Researcher: The target is an ArnR1-like winged helix-turn-helix domain-containing protein from Euryarchaeota.

Target sequence: MNTEYRTSNVIILNILECVLKKSSCTNDVLKSHILQYANMKTTMAEKYLKILEDAGYLTKEEKDWGKRKVICYRATEKGIERYKWFCKINEELGGV

Starting minibinder: GEEDEKEEVKEYINKVEKEKALKSMRATAIILMVEARRYLRQQKDKKKRKKIKSLMKKLNKAIDKGDAKEIKKVVKEIRKVLN

This is the structural model for those sequences.
Amino acid sequence: MNTEYRTSNVIILNILECVLKKSSCTNDVLKSHILQYANMKTTMAEKYLKILEDAGYLTKEEKDWGKRKVICYRATEKGIERYKWFCKINEELGGV
Amino acid sequence: GEEDEKEEVKEYINKVEKEKALKSMRATAIILMVEARRYLRQQKDKKKRKKIKSLMKKLNKAIDKGDAKEIKKVVKEIRKVLN
């Protein structure tokens, strides 16, 4: 089995899971948190974050962290509902 | 031999089923934390807010550790508060 490749659905599931888990505990969710959680490189993360923002699953917000500004991500209501769909589909297909 | 191969397959299947169950429990727990956060946005009672925040922290840690028993326990506790 080729473990170096993940399907787009698995990547999307991992990103949404990270955002939901961290934002539910009042953590700001940075790109670096997503890279670490989903074990992906910056270029791949930027690609999928753009896709998810364009689809309306995520929004990004610029926040002041003291003397610098950072980009934080949040899941939209649509993103939350789609996360639930991805989880159900993944279970029906025998998981990953 | 053949008996060793059968035992290796059985052990692999058990491992896969445990990982699948934990993944499902993690998804359930994360969805519940979303619901708990929505509850907190409208709940003003300081005691209830403190209780649910504490349970959410415990759940988050249990997910990080992959502790299935703790996840089940805390999920039940959170659901009692949200009812």
């Amino acid at each position: 089995m080729n473990t170096e490749y993940r399907t787009s659905n698995v990547i999307i599931l991992n990103i949404l899971e990270c955002v939901l888990k961290k934002s539910s505990c009042t953590n700001d969710v940075l790109k670096s948190h997503i890279l670490q959680y989903a074990n992906m490189k910056t270029t791949m993360a930027e690609k999928y974050l753009k896709i998810l923002e364009d689809a309306g699953y995520l929004t990004k917000e610029e926040k002041d962290w003291g003397k610098r500004k950072v980009i934080c991500y949040r899941a939209t209501e649509k993103g939350i509902e789609r996360y639930k769909w991805f989880c159900k589909i993944n279970e029906e297909l025998g998981g990953v | 031999g053949e008996e060793d191969e059968k035992e290796e397959v059985k052990e692999y299947i058990n491992k896969v089923e445990k990982e699948k169950a934990l993944k499902s429990m993690r998804a359930t727990a994360i969805i519940l934390m979303v619901e708990a956060r929505r509850y907190l946005r409208q709940q003003k009672d300081k005691k209830k807010r403190k209780k649910i925040k504490s349970l959410m922290k415990k759940l988050n840690k249990a997910i990080d550790k992959g502790d299935a028993k703790e996840i089940k326990k805390v999920v039940k506790e959170i659901r009692k508060v949200l009812n």

Modeller: All structures and binding effects here are computed, and none has been tested by experiment.

Researcher: The first trial is Lys20Arg, in the binder's first helix. What happens when this lysine, which only grazes target Gly94, becomes arginine?

Modeller: Predicted stability is about the same. The arginine lies against Gly94 and hydrogen-bonds to its backbone, apparently to little benefit.

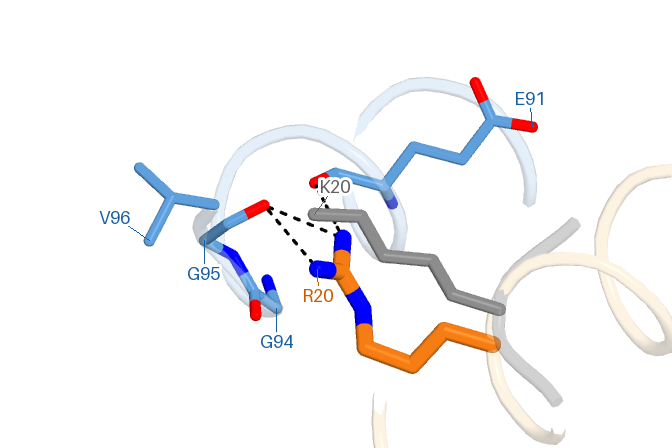
Lys20Arg near target Glu91 and Gly94, with the old side chain gray, the new one orange and target residues blue. In every panel, a dashed line is a polar contact in that particular model; a bond that most other predictions lack is treated as absent in the text.

Researcher: What about Arg26Asn/Met33Gly/Asn60Arg? Binder Arg26 forms a salt bridge with target Glu17, while Met33 and the second helix's Asn60 both contact target Lys21.

Modeller: Together they are predicted to destabilize the complex greatly, leaving no reliable binding mode. Lost contacts and a positive charge beside Lys21 could both contribute.

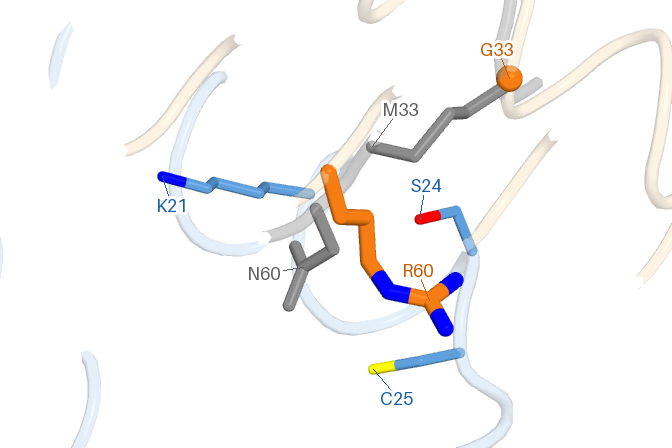
Asn60Arg and Met33Gly with target Lys21, Ser24 and Cys25.

Researcher: Next is Lys23Glu/Met56Gln/Asp64Tyr. Binder Lys23 has no lasting contact; in the second helix, Met56 rests on target Ser24 and Asp64 pairs with target Lys21.

Modeller: The prediction is strong destabilization, with the binder's placement uncertain. Tyrosine cannot keep the salt bridge to Lys21, but the three effects cannot be separated.

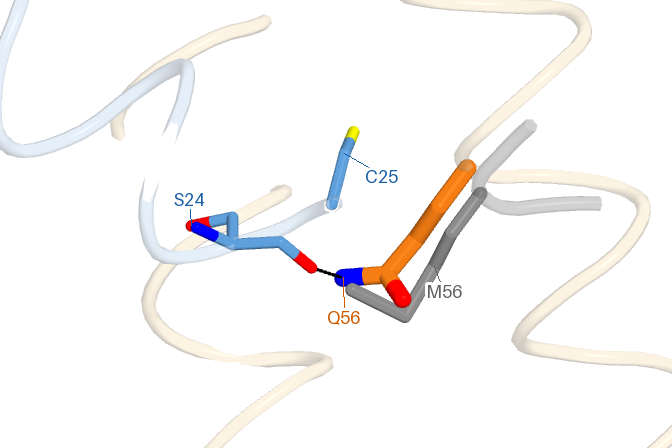
Met56Gln with target Ser24 and Cys25.

Researcher: And Asn60Asp alone? The asparagine hydrogen-bonds to target Lys21 and lies against it and target Cys25.

Modeller: This is predicted to stabilize the complex, and it enters the parent sequence. Asp60 forms a salt bridge with Lys21 and keeps the Cys25 contact, while binder Met33 gains contact with target Ser24. Aspartate probably helps by adding a complementary charge in nearly the same shape.

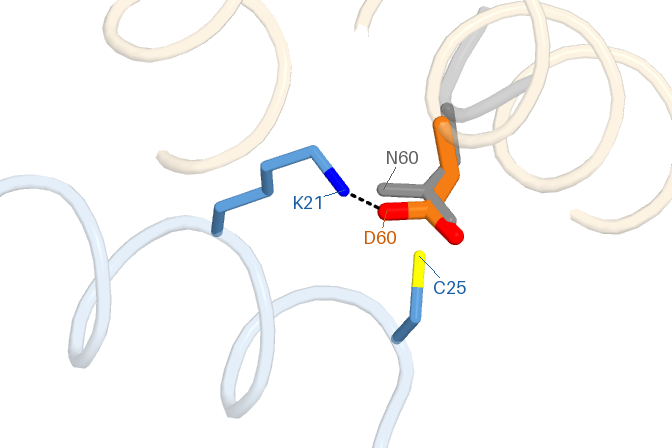
Asn60Asp with target Lys21 and Cys25.

Researcher: How does Ile30Lys/Arg37Ser/Arg38Val fare? In the first helix, Ile30 sits against target Glu17, Lys21 and Tyr83. Arg37 hydrogen-bonds to the backbone of target Ser24, and Arg38 pairs with target Glu77, close to the like-charged Lys84.

Modeller: A large destabilization is predicted, and no dependable arrangement emerges. Putting a charge into a packed site while removing both arginines' polar contacts may be too disruptive.

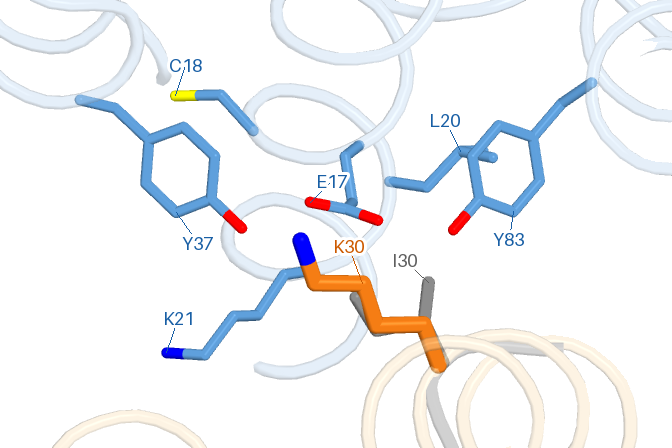
Ile30Lys overlaid on the parent's pose, with target Glu17, Leu20, Lys21 and Tyr83.

Researcher: Ala27Gly removes a methyl group that rests on target Cys87. Does that matter?

Modeller: Hardly at all for predicted stability. Glycine just brushes target Tyr83 and Cys87, so the methyl seems dispensable.

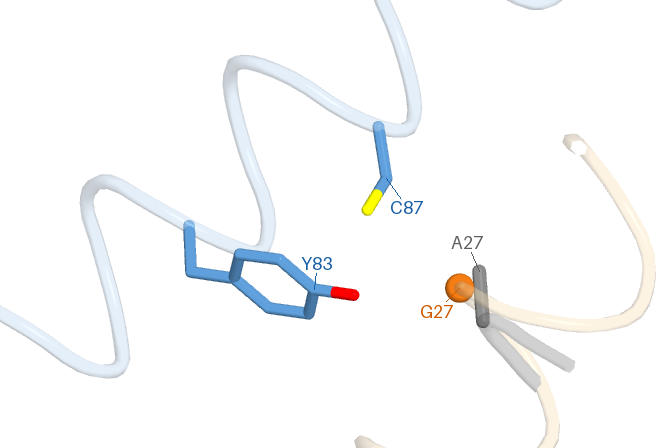
Ala27Gly with target Tyr83 and Cys87.

Researcher: What of Lys23Ser? In the current parent sequence, that lysine skims target Gly95.

Modeller: The modelled complex is about as stable as before. Serine makes no persistent contact, but there was little to lose.

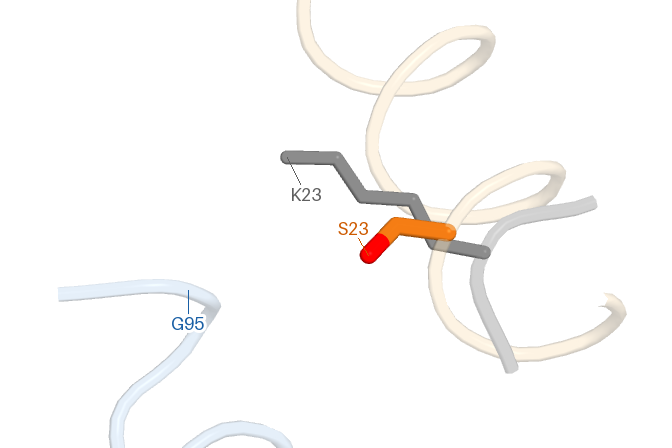
Lys23Ser with target Gly95.

Researcher: Then comes Lys20Ala/Ala27Asp/Val34Ala. Binder Lys20 grazes target Gly94, Ala27 meets target Cys87, and Val34 nestles against target Leu20 and Ile80.

Modeller: These are predicted to destabilize the complex severely, and the binder has no trustworthy position. Crowding a carboxylate against Cys87 and shrinking a hydrophobic contact are both plausible causes.

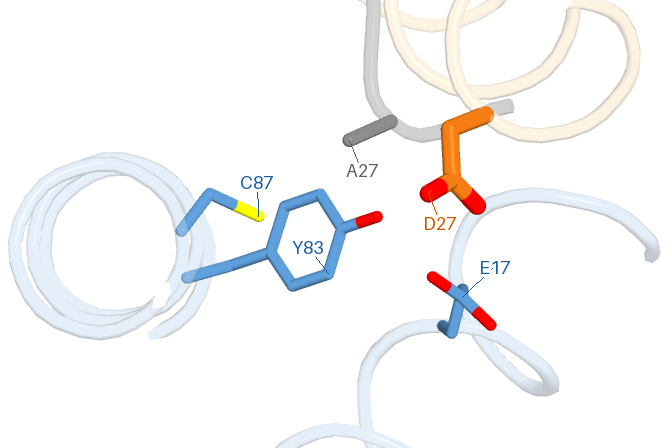
Ala27Asp overlaid on the parent's pose, with target Glu17, Tyr83 and Cys87.

Researcher: Consider Ser24Asn/Val34Gln/Met56Val. The binder's Ser24 hydrogen-bonds to target Glu91, Val34 contacts target Leu20 and Ile80, and Met56 touches the target's own Ser24.

Modeller: Destabilization is predicted. Asn24 scarcely reaches Glu91, though Val56 keeps its contact. Gln34 stays on Leu20 and hydrogen-bonds to its backbone and to target Ser23 and Ser24, but leaves Ile80. Binder Ile30 also loses target Tyr83, and Arg37 its backbone hydrogen bond. The new bonds seem not to repay these losses.

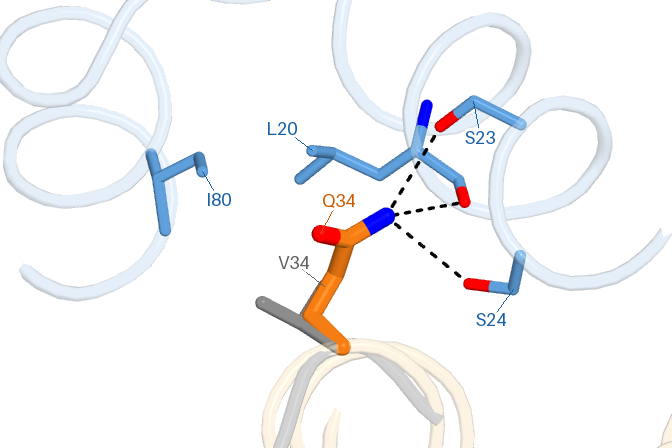
Val34Gln with target Leu20, Ser23, Ser24 and Ile80.

Researcher: What does Arg26Leu/Ile31Asp/Met33Glu do? Binder Arg26 now only brushes target Glu17 and Tyr37. Ile31 lies against target Tyr83 and Lys84, and Met33 against target Ser24.

Modeller: It is predicted to destabilize the complex sharply, with no well-defined docking. Two nonpolar contacts become carboxylates, which are costly to shield from water and may explain it.

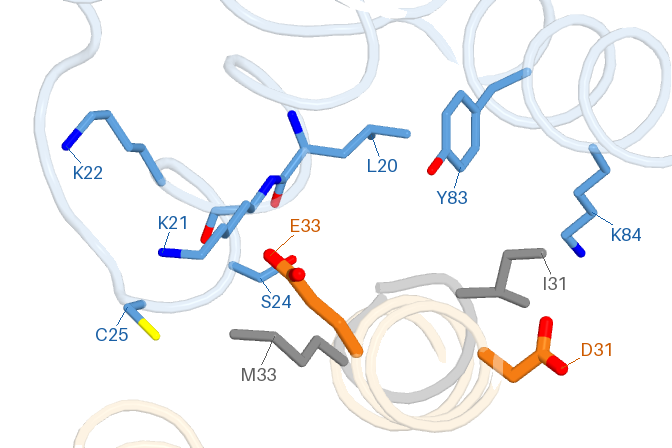
Met33Glu and Ile31Asp overlaid on the parent's pose, with target Lys21, Ser24, Tyr83 and Lys84.

Researcher: And Ile63Gln? This second-helix isoleucine presses against target Lys21.

Modeller: That one mutation is predicted to destabilize the complex greatly. Glutamine still touches Lys21, but binder Val34 loses target Leu20 and Met56 loses target Ser24. Isoleucine may both cover the lysine's hydrocarbon stretch and hold the binder's helices in place.

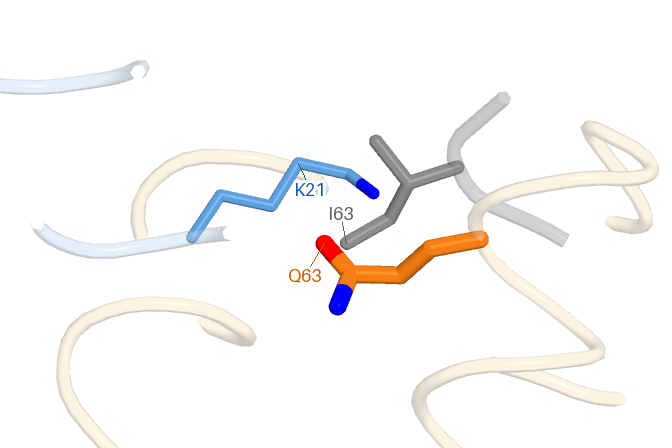
Ile63Gln with target Lys21.

Researcher: Arg37Lys keeps the charge of a residue that hydrogen-bonds to the backbone of target Ser24. What is the result?

Modeller: Little changes in predicted stability. Lysine bonds to the backbone of target Ser23 instead and rests on Ser24, though it nears the positive target Arg74. Either donor seems adequate.

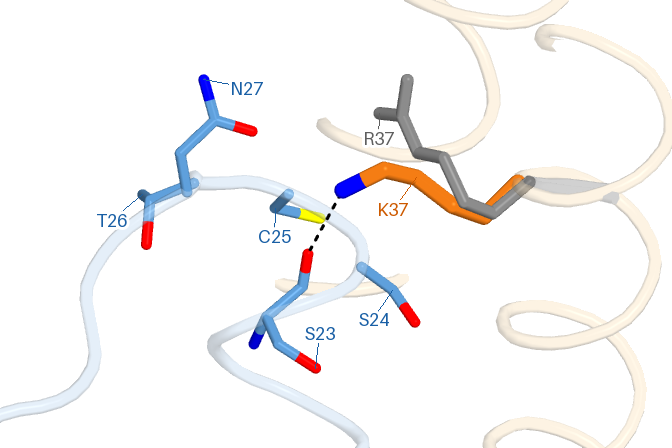
Arg37Lys with target Ser23, Ser24 and Cys25.

Researcher: How about Ser24Lys, replacing the binder serine that hydrogen-bonds to target Glu91?

Modeller: The predicted effect is roughly neutral. Lysine lies against Glu91, and binder Glu35 gains a salt bridge with target Lys84. These may offset the lost hydrogen bond.

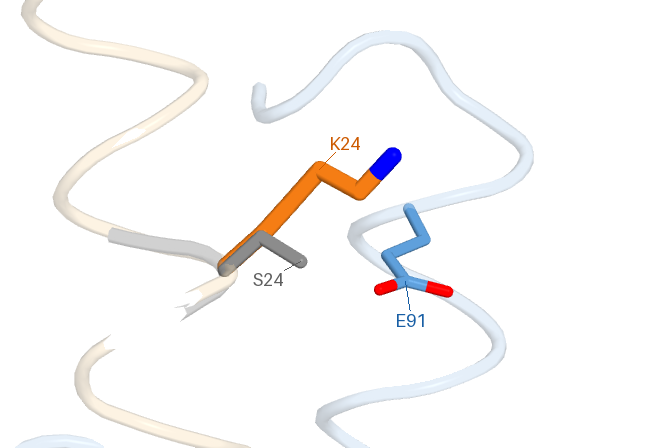
Ser24Lys with target Glu91.

Researcher: Next is Ala27Met/Arg37Leu/Asp64Gln. The original residues contact target Cys87, the target's Ser24 backbone and target Lys21, respectively.

Modeller: The complex is predicted to be far less stable, and its geometry is unresolved. Methionine may be too bulky, leucine's side chain cannot hydrogen-bond, and glutamine lacks the charge to pair with Lys21. Any of these could matter.

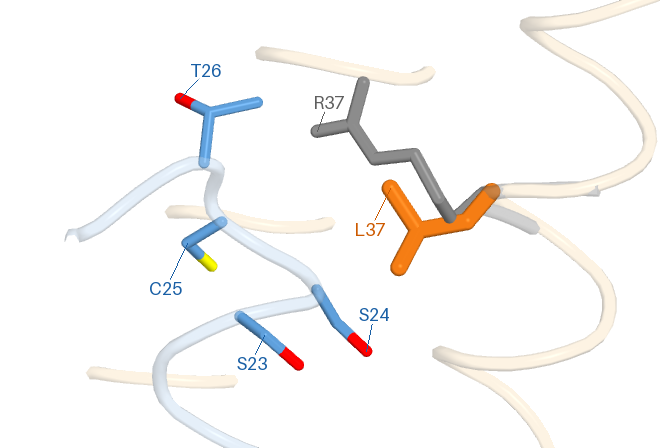
Arg37Leu overlaid on the parent's pose, with target Ser23, Ser24 and Cys25.

Researcher: And Ile31Glu/Arg37Lys/Arg38Val? Binder Ile31 covers target Tyr83 and Lys84, Arg37 bonds to the target's Ser24 backbone, and Arg38 pairs with target Glu77.

Modeller: Strong destabilization is predicted. Glu31 retains only Lys84, Lys37 bonds to the target's Ser23 backbone, and Val38 has no lasting contact. Since Arg37Lys alone is tolerated, suspicion falls on the lost Tyr83 packing and Glu77 salt bridge.

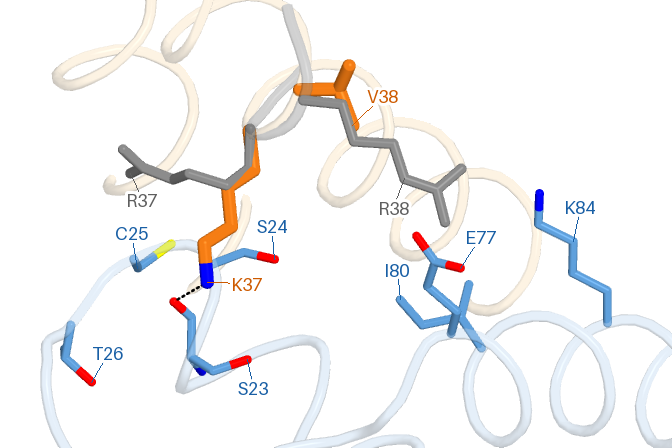
Arg37Lys and Arg38Val with target Ser23, Ser24, Glu77 and Lys84.

Researcher: What happens with Ser24Arg/Ala27Gly/Ile30Val? Binder Ser24 bonds to target Glu91, Ala27 rests on target Cys87, and Ile30 meets target Glu17, Lys21 and Tyr83.

Modeller: The combination is predicted to stabilize the complex, and all three join Asp60 in the parent sequence. Arg24 lies against Glu91, Gly27 lightly touches Glu17, Tyr83 and Cys87, and Val30 keeps isoleucine's partners while adding target Leu20. Smaller side chains may let the helix settle better, but Ala27Gly alone is neutral and no single mutation can be credited.

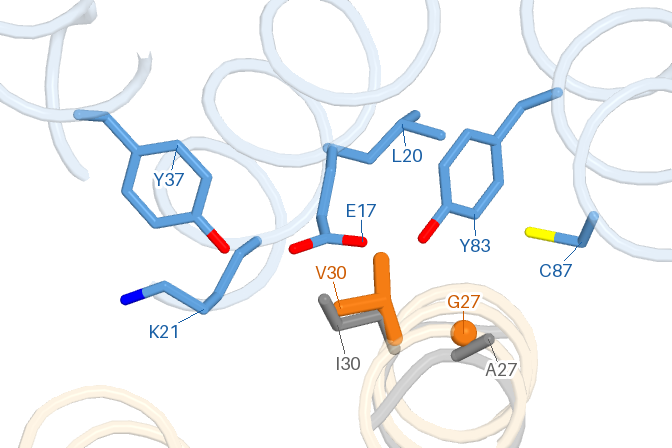
Ile30Val and Ala27Gly with target Glu17, Leu20, Lys21, Tyr83 and Cys87.

Researcher: On that new parent sequence, what does Met33Leu do? The methionine contacts target Lys21 and Ser24.

Modeller: Predicted stability stays much the same, so methionine remains. Leucine only grazes target Lys21, Ser24 and Cys25, and binder Val30 loses Lys21. The contacts don't explain why this costs so little.

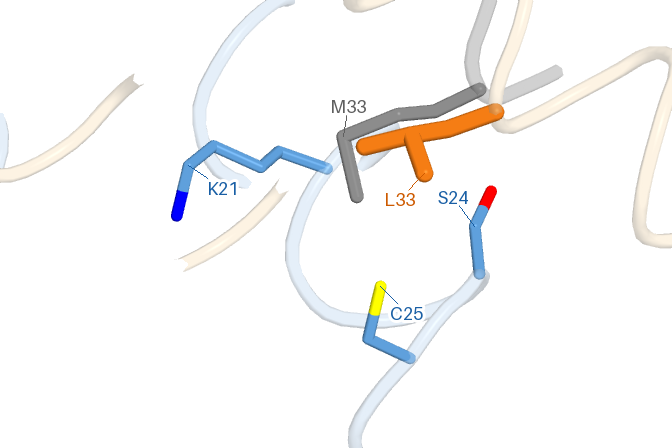
Met33Leu with target Lys21, Ser24 and Cys25.

Researcher: And Ile31Asp by itself, where isoleucine lies against target Tyr83 and Lys84?

Modeller: It is predicted to destabilize the complex severely, leaving no credible bound arrangement. Despite the nearby lysine, this site seems to need a nonpolar surface, consistent with both earlier trials that put an acid here.

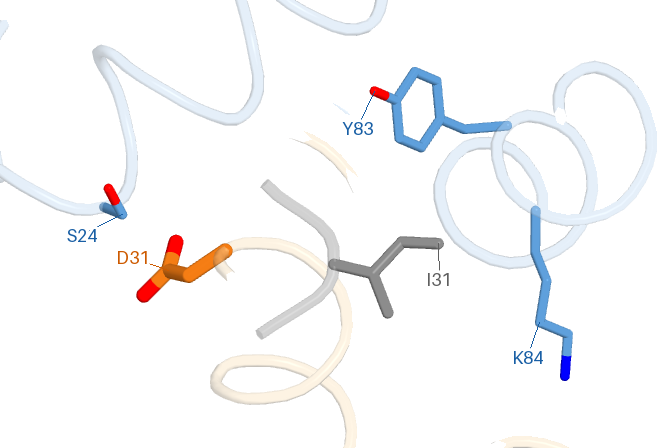
Ile31Asp with target Tyr83 and Lys84.

Researcher: Which design comes out best overall?

Modeller: The one carrying Ser24Arg/Ala27Gly/Ile30Val/Asn60Asp. It is predicted to form a more stable complex than the starting binder, with a confidently modelled interface.

Final sequence: GEEDEKEEVKEYINKVEKEKALKRMRGTAVILMVEARRYLRQQKDKKKRKKIKSLMKKLDKAIDKGDAKEIKKVVKEIRKVLN

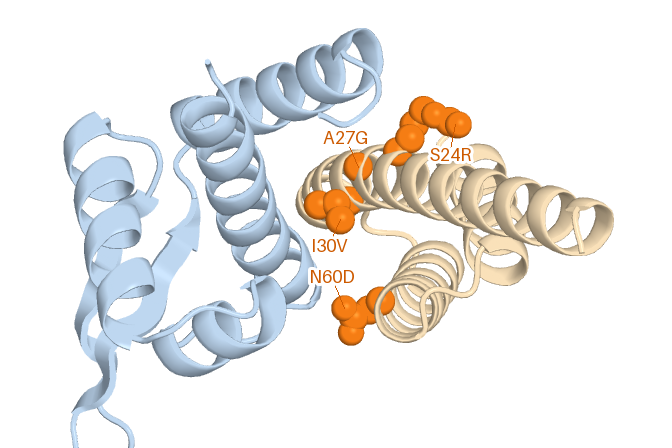
The final complex, with the target pale blue, the binder pale orange and side chains that differ from the start as orange spheres.

Researcher: What does this target want from a binder?

Modeller: The predictions favor a nonpolar strip on the first helix, with Val30, Ile31 and Val34 covering target Leu20, Ile80, Tyr83 and Lys84, and a small residue at binder position 27. They also favor surrounding target Lys21 with the second helix's acidic Asp60 and Asp64 and hydrophobic Ile63.

Around these, the best design has Arg24 against target Glu91, and Arg26 and Arg38 paired with target Glu17 and Glu77, though their separate contributions are unresolved. Binder position 37 accepts arginine or lysine for bonding to the target backbone, 33 accepts methionine or leucine, and 20 and 23 tolerate the single changes tried.

The clearest things to avoid are an acid at binder position 31 and glutamine at 63. Combined mutations also caution, less firmly, against charge at 27 or 30, replacing Val34, and removing Arg38 or Asp64.